# Editing a nanobody against ribonuclease VapC

The target was the bacterial ribonuclease VapC: MKYLVDTNIWLELLLEQDRAEAVRSFLGRCAGPDLALTEFSLYSIGLVITRLGQKALFASFVEDLFIMAGVRRIILEAEHLIRIPDTMSRFQLDFDDAYQYVAAETHDLVLVSFDADFDRTARGRMTPEQALEHLAGG

The starting binder was a nanobody, numbered sequentially along its chain: QVQLQESGGGLVQAGGSLRLSCAGSGRTSGISRMAWFRQAPGKEREFVSSISFLIGISVYRDSVKGRFTIARDNAANAVYLQMNSLKPEDTAVYYCAARGFGTGYKYWGQGTQVTVSS

Backbone model:
């Protein structure tokens, strides 16, 4: 695993937003097992997509990501969940972002996100475009 | 309704290369994944490779990893299979297939013959 891909990145794809093609370009350069998302992100994606009435899209997403590509799922253990409140305070993050940060820190992953709030953290984040440049460098 | 048309098959010596193309026409906006399958005489049709239009990630059967590359050309609405280091065991009719969200593969091309001689 190399990259933890944040919820907003997946939703950009699934909702066909303006930056969806940049996201596809980044993901297409990766082997599936080098990519990860948290169960927290998966839960959030499921809520958004099914509330929009797009159950078939969600099913296809799960199949393509996990069954076909072998993208990794991360669940934080209790010993790591305990770090979330301190992370929220230290970096001025909400719970959702602090969860993702702790997951990236615990597994030593590069966080890929559109959320600039991560720029104030020790690990930071990359945009999909920055991650593409990172892959080209090697 | 989606129509698929394969091209690029032929006869090639072992160790050689071929590039298969699959052009999709019609209502392609509903396609979530395209794939290549192959079928040798007397054998069942088998998966070769796929690319997700949703997430952009490519998948390969183990026996072709490192030798075959699937790619999508969004501008041409085409999917390609670059086949390098071909072996006699790769001899088959190759089929392009496409599927929509939450469905199986509903759309199939007519197939293109690939023959790899020793």

All structures and binding changes described here were predicted by computation, and none was measured in the laboratory.

## F101L

In the starting design, the first baseline, CDR3 residue F101 rested against A56 and L57 on a target helix. Following F101L, the complex was predicted to be more stable, and this design became the baseline. Leucine kept both contacts, so an aromatic ring was apparently unnecessary, and a smaller aliphatic group may have fitted this nonpolar patch more comfortably.

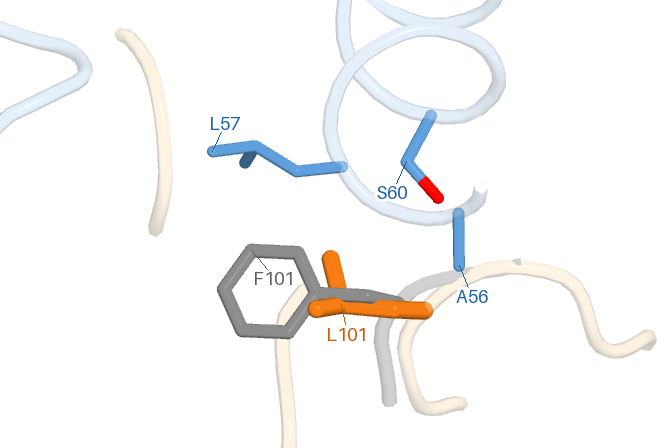
F101L beside target A56, L57 and S60, with the old side chain gray, the new one orange and target residues blue. The close-ups each come from a single predicted structure, whose polar contacts are dashed; the description keeps to bonds found in a majority of the models.

## R99H

R99, also in CDR3, formed a salt bridge with target E63. With R99H in place, the target was engaged about as well as by the baseline in the model, and the edit was not retained. The shorter, largely neutral histidine only grazed E63, and binder L101 lost target A56. This salt bridge therefore seemed dispensable.

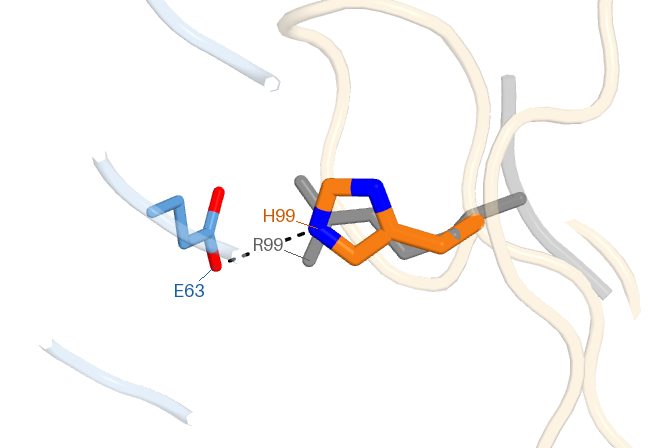
R99H beside target E63.

## F53L and L101I

F53 in CDR2 hydrogen-bonded through its backbone to target R24, while L101 lay against target A56 and L57. The design carrying F53L and L101I was predicted to bind far more loosely than the baseline and was discarded. L53 scarcely reached R24, and I101 exchanged target L57 for A59 and S60. Binder R33 also lost its salt bridge to target E63. The interface appeared to have shifted, although neither edit could be blamed individually.

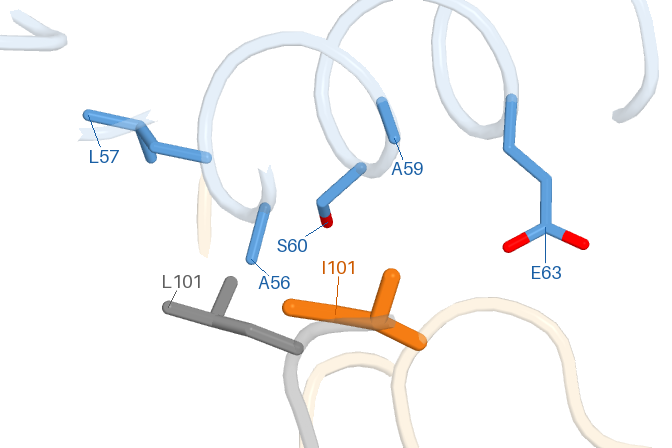
L101I with target A56, L57, A59, S60 and E63.

## S52R

S52 in CDR2 sat against target D64 and hydrogen-bonded to it. The S52R variant showed much poorer predicted binding and was rejected. No reliable binding arrangement emerged. Although arginine complements aspartate in charge, it probably needed more room than this closely fitted serine occupied.

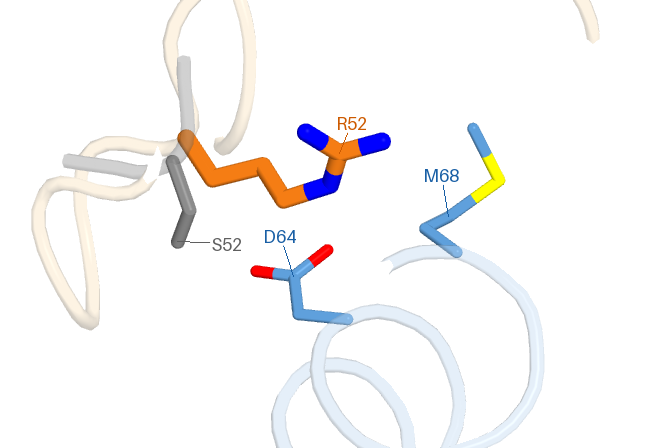
S52R with target D64 and M68.

## I55F

I55 in CDR2 nestled among target L13, F61, D64 and L65, a mostly hydrophobic group. Following I55F, the modelled complex was far less stable, so isoleucine stayed. Phenylalanine kept these neighbours and added target L14, but the binder's R33 lost its bridge to target E63 and its framework F47 left target M68. The larger ring may have been accommodated only by displacing the surrounding interface.

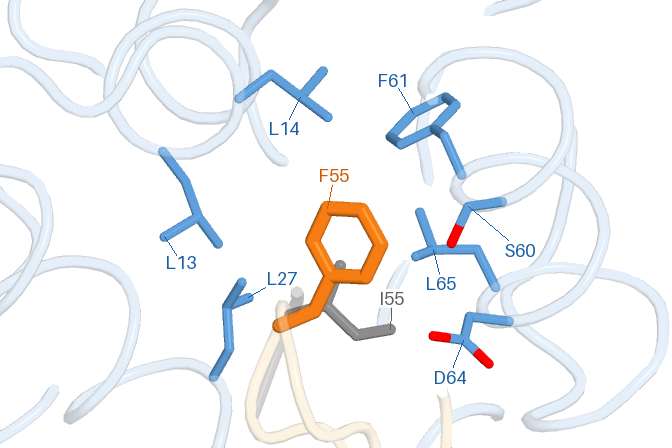
I55F among target L13, L14, L27, S60, F61, D64 and L65.

## R99K

The baseline still paired binder R99 with target E63. With R99K in place, the target was predicted to be engaged better, and the edit joined F101L in the new baseline. Lysine preserved the positive charge and the same salt bridge, so the contacts did not explain the improvement.

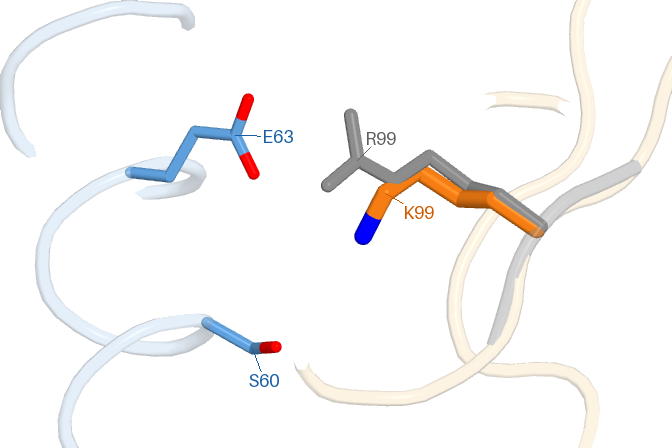
R99K with target S60 and E63.

## R33Q

R33 in CDR1 formed salt bridges with target E63 and D64 and leaned on M68. Predicted binding with R33Q was looser than that of the baseline, and arginine was kept. Glutamine hydrogen-bonded to D64 and still touched M68, but could form neither salt bridge, and binder F47 lost its M68 contact. A neutral donor seemed an incomplete substitute for a cation beside two carboxylates.

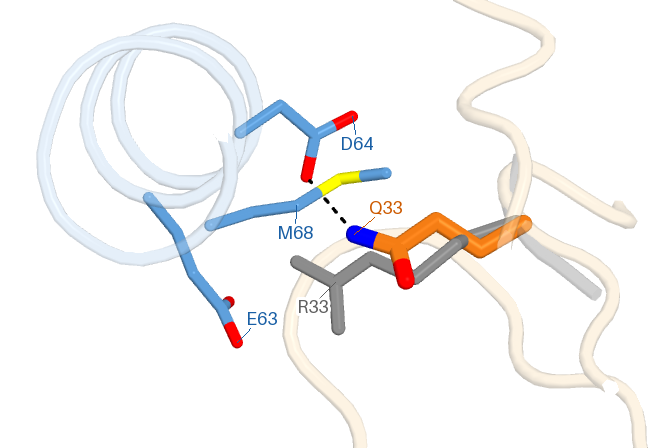
R33Q with target E63, D64 and M68.

## L101V

Binder L101 covered target A56 and L57. The L101V variant showed much poorer computed binding and was not pursued. Valine touched S60 instead, while the links from binder R33, F47 and F53 to target E63, M68 and R24, respectively, disappeared. Its short side chain probably could not reach the patch that both leucine and phenylalanine had covered. Isoleucine, likewise branched at the beta carbon, had also missed L57, although alongside a second edit.

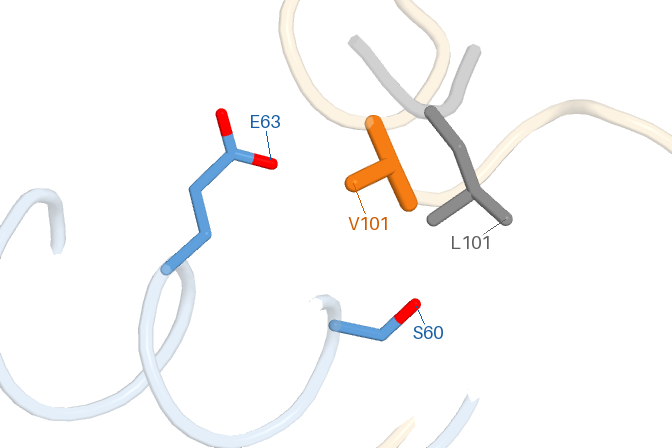
L101V with target S60 and E63, the old binder laid onto the new pose.

## S52A

The hydrogen bond from binder S52 to target D64 remained in the baseline. Following S52A, the complex was predicted to be far less stable, and the baseline stood. Alanine still touched D64 but had no hydroxyl to offer, and the binder also lost contacts from R33 to target E63 and from I55 to target F61. Together with S52R, this suggested that the position needed both small size and a hydrogen-bond donor.

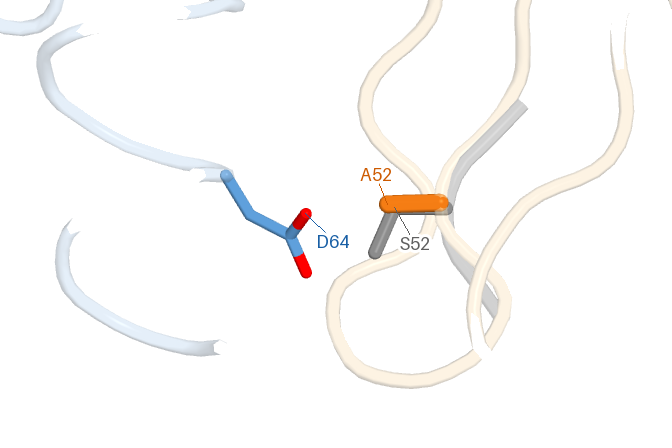
S52A beside target D64.

## K99R and K106D

In CDR3, K99 bridged to target E63, whereas K106 had no consistent contact with the target. With K99R and K106D in place, the target was engaged better in the prediction, and this design became the baseline. The restored arginine bridged to both E63 and D64 and touched S60. Binder G102 gained backbone-to-backbone hydrogen bonds with target A56 and S60, although L101 slipped off A56.

This design differed from the earlier F101L baseline only by K106D, which pointed to aspartate as the useful edit. Since D106 made no lasting target contact either, its effect was presumably indirect, perhaps through the conformation or charge balance of CDR3.

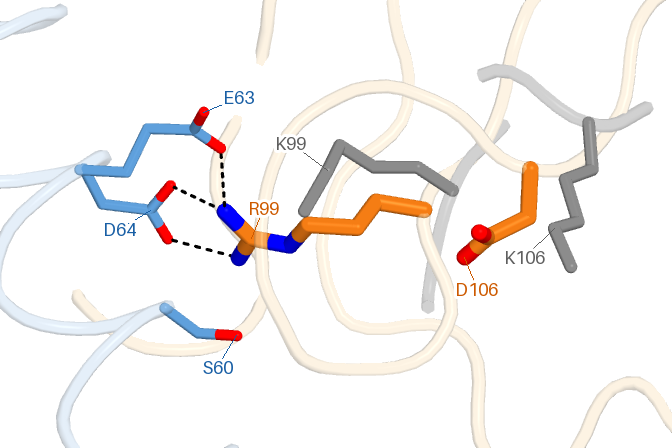
K99R and K106D, with target S60, E63 and D64.

## L54P and R99P

L54 in CDR2 lay against target L57 and S60 and hydrogen-bonded through its backbone to R24, while binder R99 engaged target S60, E63 and D64. Binding with L54P and R99P was predicted to be far looser, and both were dropped. The model could not place the binder with confidence. Proline restricts the backbone and lacks an amide hydrogen, so either loop might have been distorted, but the two effects could not be separated.

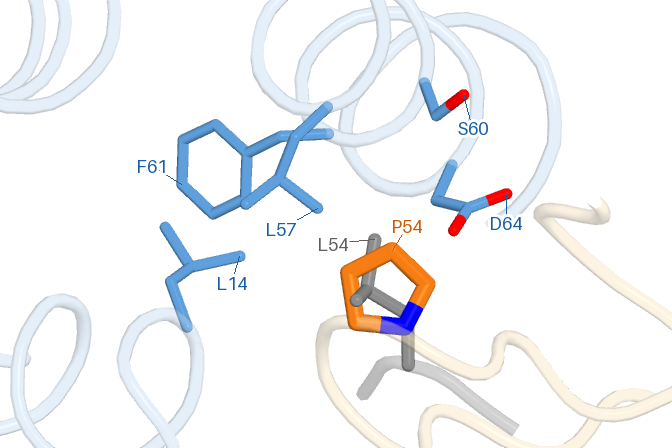
L54P with target L14, L57, S60, F61 and D64.

## L54D

The next edit again replaced binder L54, the neighbour of target L57 and S60. The L54D variant showed far poorer predicted binding and was set aside. Again there was no dependable binding arrangement. A carboxylate would probably be costly to bury in these largely nonpolar surroundings, and target D64 nearby may have repelled it.

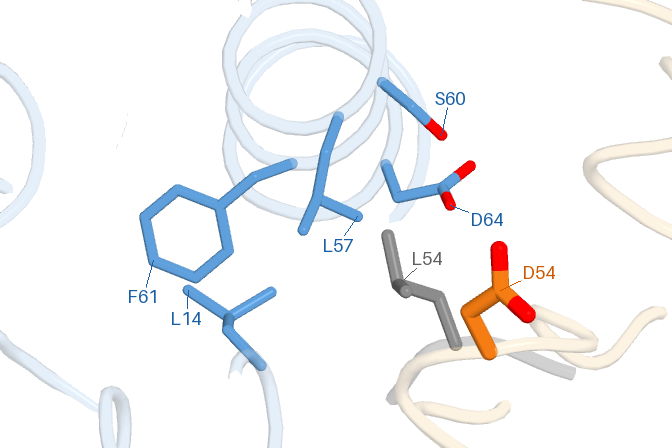
L54D with target L14, L57, S60, F61 and D64.

## G56Y and G104K

G56 in CDR2 only brushed target R24 and G28, and the backbone of G104 in CDR3 hydrogen-bonded to target E63. Following G56Y and G104K, the computed complex was much less stable, and both glycines were kept. Tyrosine settled against target L13 and R24, but binder F53 and L54 lost their backbone bonds to R24, and K104 made no persistent contact. Either glycine may have permitted a backbone shape or close approach that a large side chain prevented.

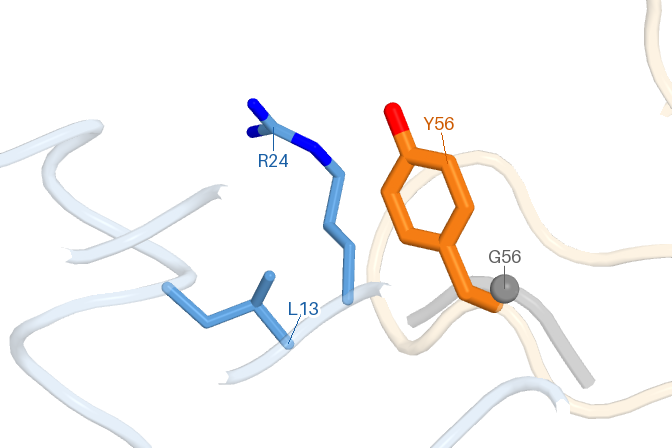
G56Y with target L13 and R24.

## L54N

Binder L54 still rested on target L57 and S60, with its backbone bonded to R24. With L54N in place, the target was predicted to be engaged far worse than by the baseline, which was retained. Asparagine made only glancing contacts, and binder R33 lost its bridge to target E63. Because a neutral amide also fared badly, charge alone was unlikely to explain L54D, and the loss of leucine's hydrophobic bulk fitted both results.

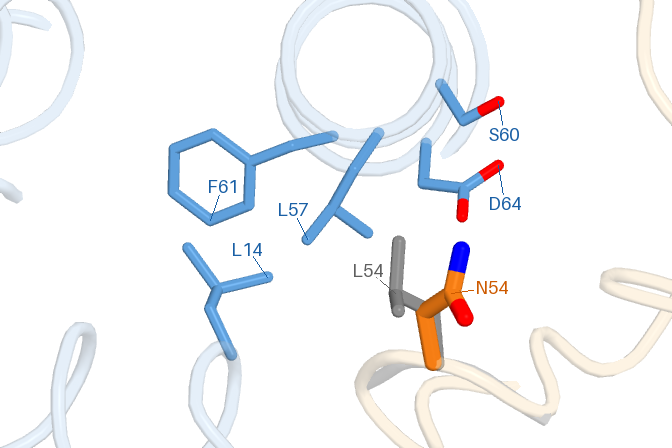
L54N with target L14, L57, S60, F61 and D64.

## S52K and R99K

Binder S52 hydrogen-bonded to target D64, and R99 bridged to both E63 and D64. The design with S52K and R99K was expected from the model to bind far more loosely and was rejected. Its position on the target was uncertain. S52K was the likelier cause, since arginine had been poorly tolerated there and K99 had previously helped, but K99 was never tested alone alongside D106.

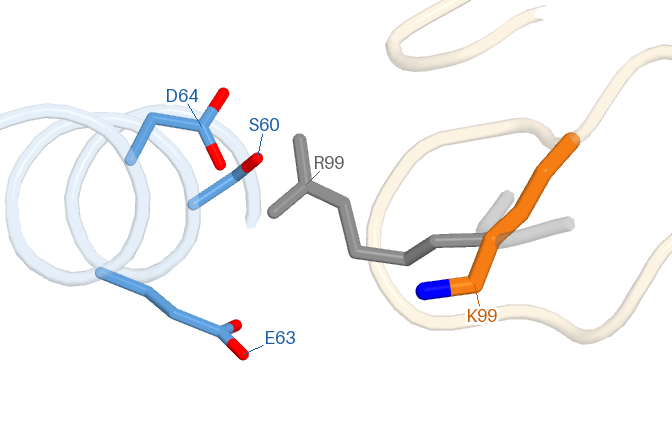
R99K with target S60, E63 and D64.

## T103K

T103 in CDR3 lay against target A59 and E63. The T103K variant showed much poorer modelled binding, leaving the baseline unchanged. Lysine found no stable partner despite the nearby glutamate, and binder R99 lost target S60 and its bridge to D64. The compact threonine had probably helped to seat the loop against the helix in a way that a long, flexible side chain could not.

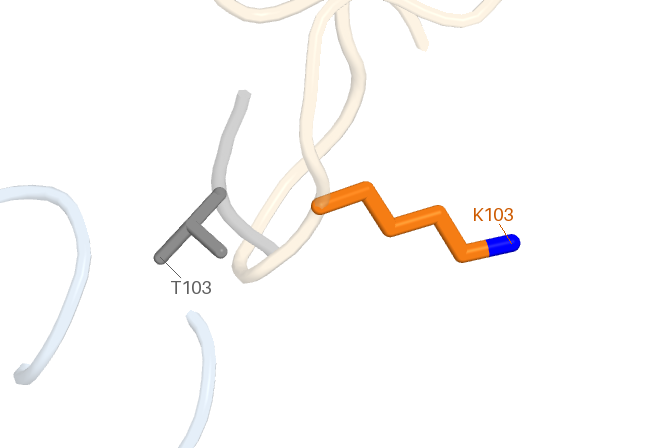
T103K with the old binder laid onto the new pose and no target residue close enough to be drawn.

## The final design

The best design carried F101L and K106D, with position 99 returned to its original arginine. It was predicted to bind far better than the starting nanobody, through a confidently modelled interface.

Its sequence was: QVQLQESGGGLVQAGGSLRLSCAGSGRTSGISRMAWFRQAPGKEREFVSSISFLIGISVYRDSVKGRFTIARDNAANAVYLQMNSLKPEDTAVYYCAARGLGTGYDYWGQGTQVTVSS

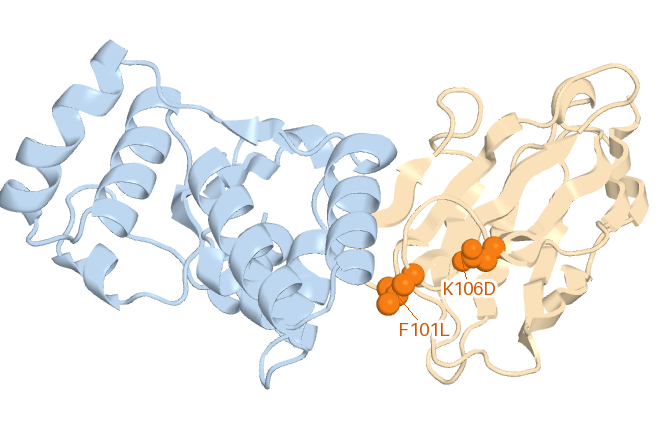
The final complex, with the target pale blue, the binder pale orange and the side chains that differ from the start as orange spheres.

## What the predictions favored against VapC

The predictions favored a binder that matched the acidic pair E63 and D64 on a target helix while covering the hydrophobic surface around it. Binder R33 bridged to both acids, and S52 supplied a small hydroxyl donor to D64. Position 99 was more tolerant, accepting arginine, lysine or histidine, although the best design used arginine to reach both acids.

The nonpolar surface favored aliphatic side chains of moderate size: binder L54 and L101 against target L57, and binder I55 against target L13, F61 and L65. The binder's F47, I57 and V59, never varied, covered target L27, M68 and A69 between them. Backbone hydrogen bonds from binder F53, L54, G102 and G104 completed the interface, along with compact T103, while D106 appeared to help indirectly.

The predictions argued against polar residues at binder position 54, an aromatic ring at 55, valine at 101, and removal of the charge at 33 or the hydroxyl at 52. Long cations at 52 or 103 were also disfavored despite the neighbouring acids. Paired edits counselled caution, less specifically, about prolines in the contact loops and about replacing their glycines.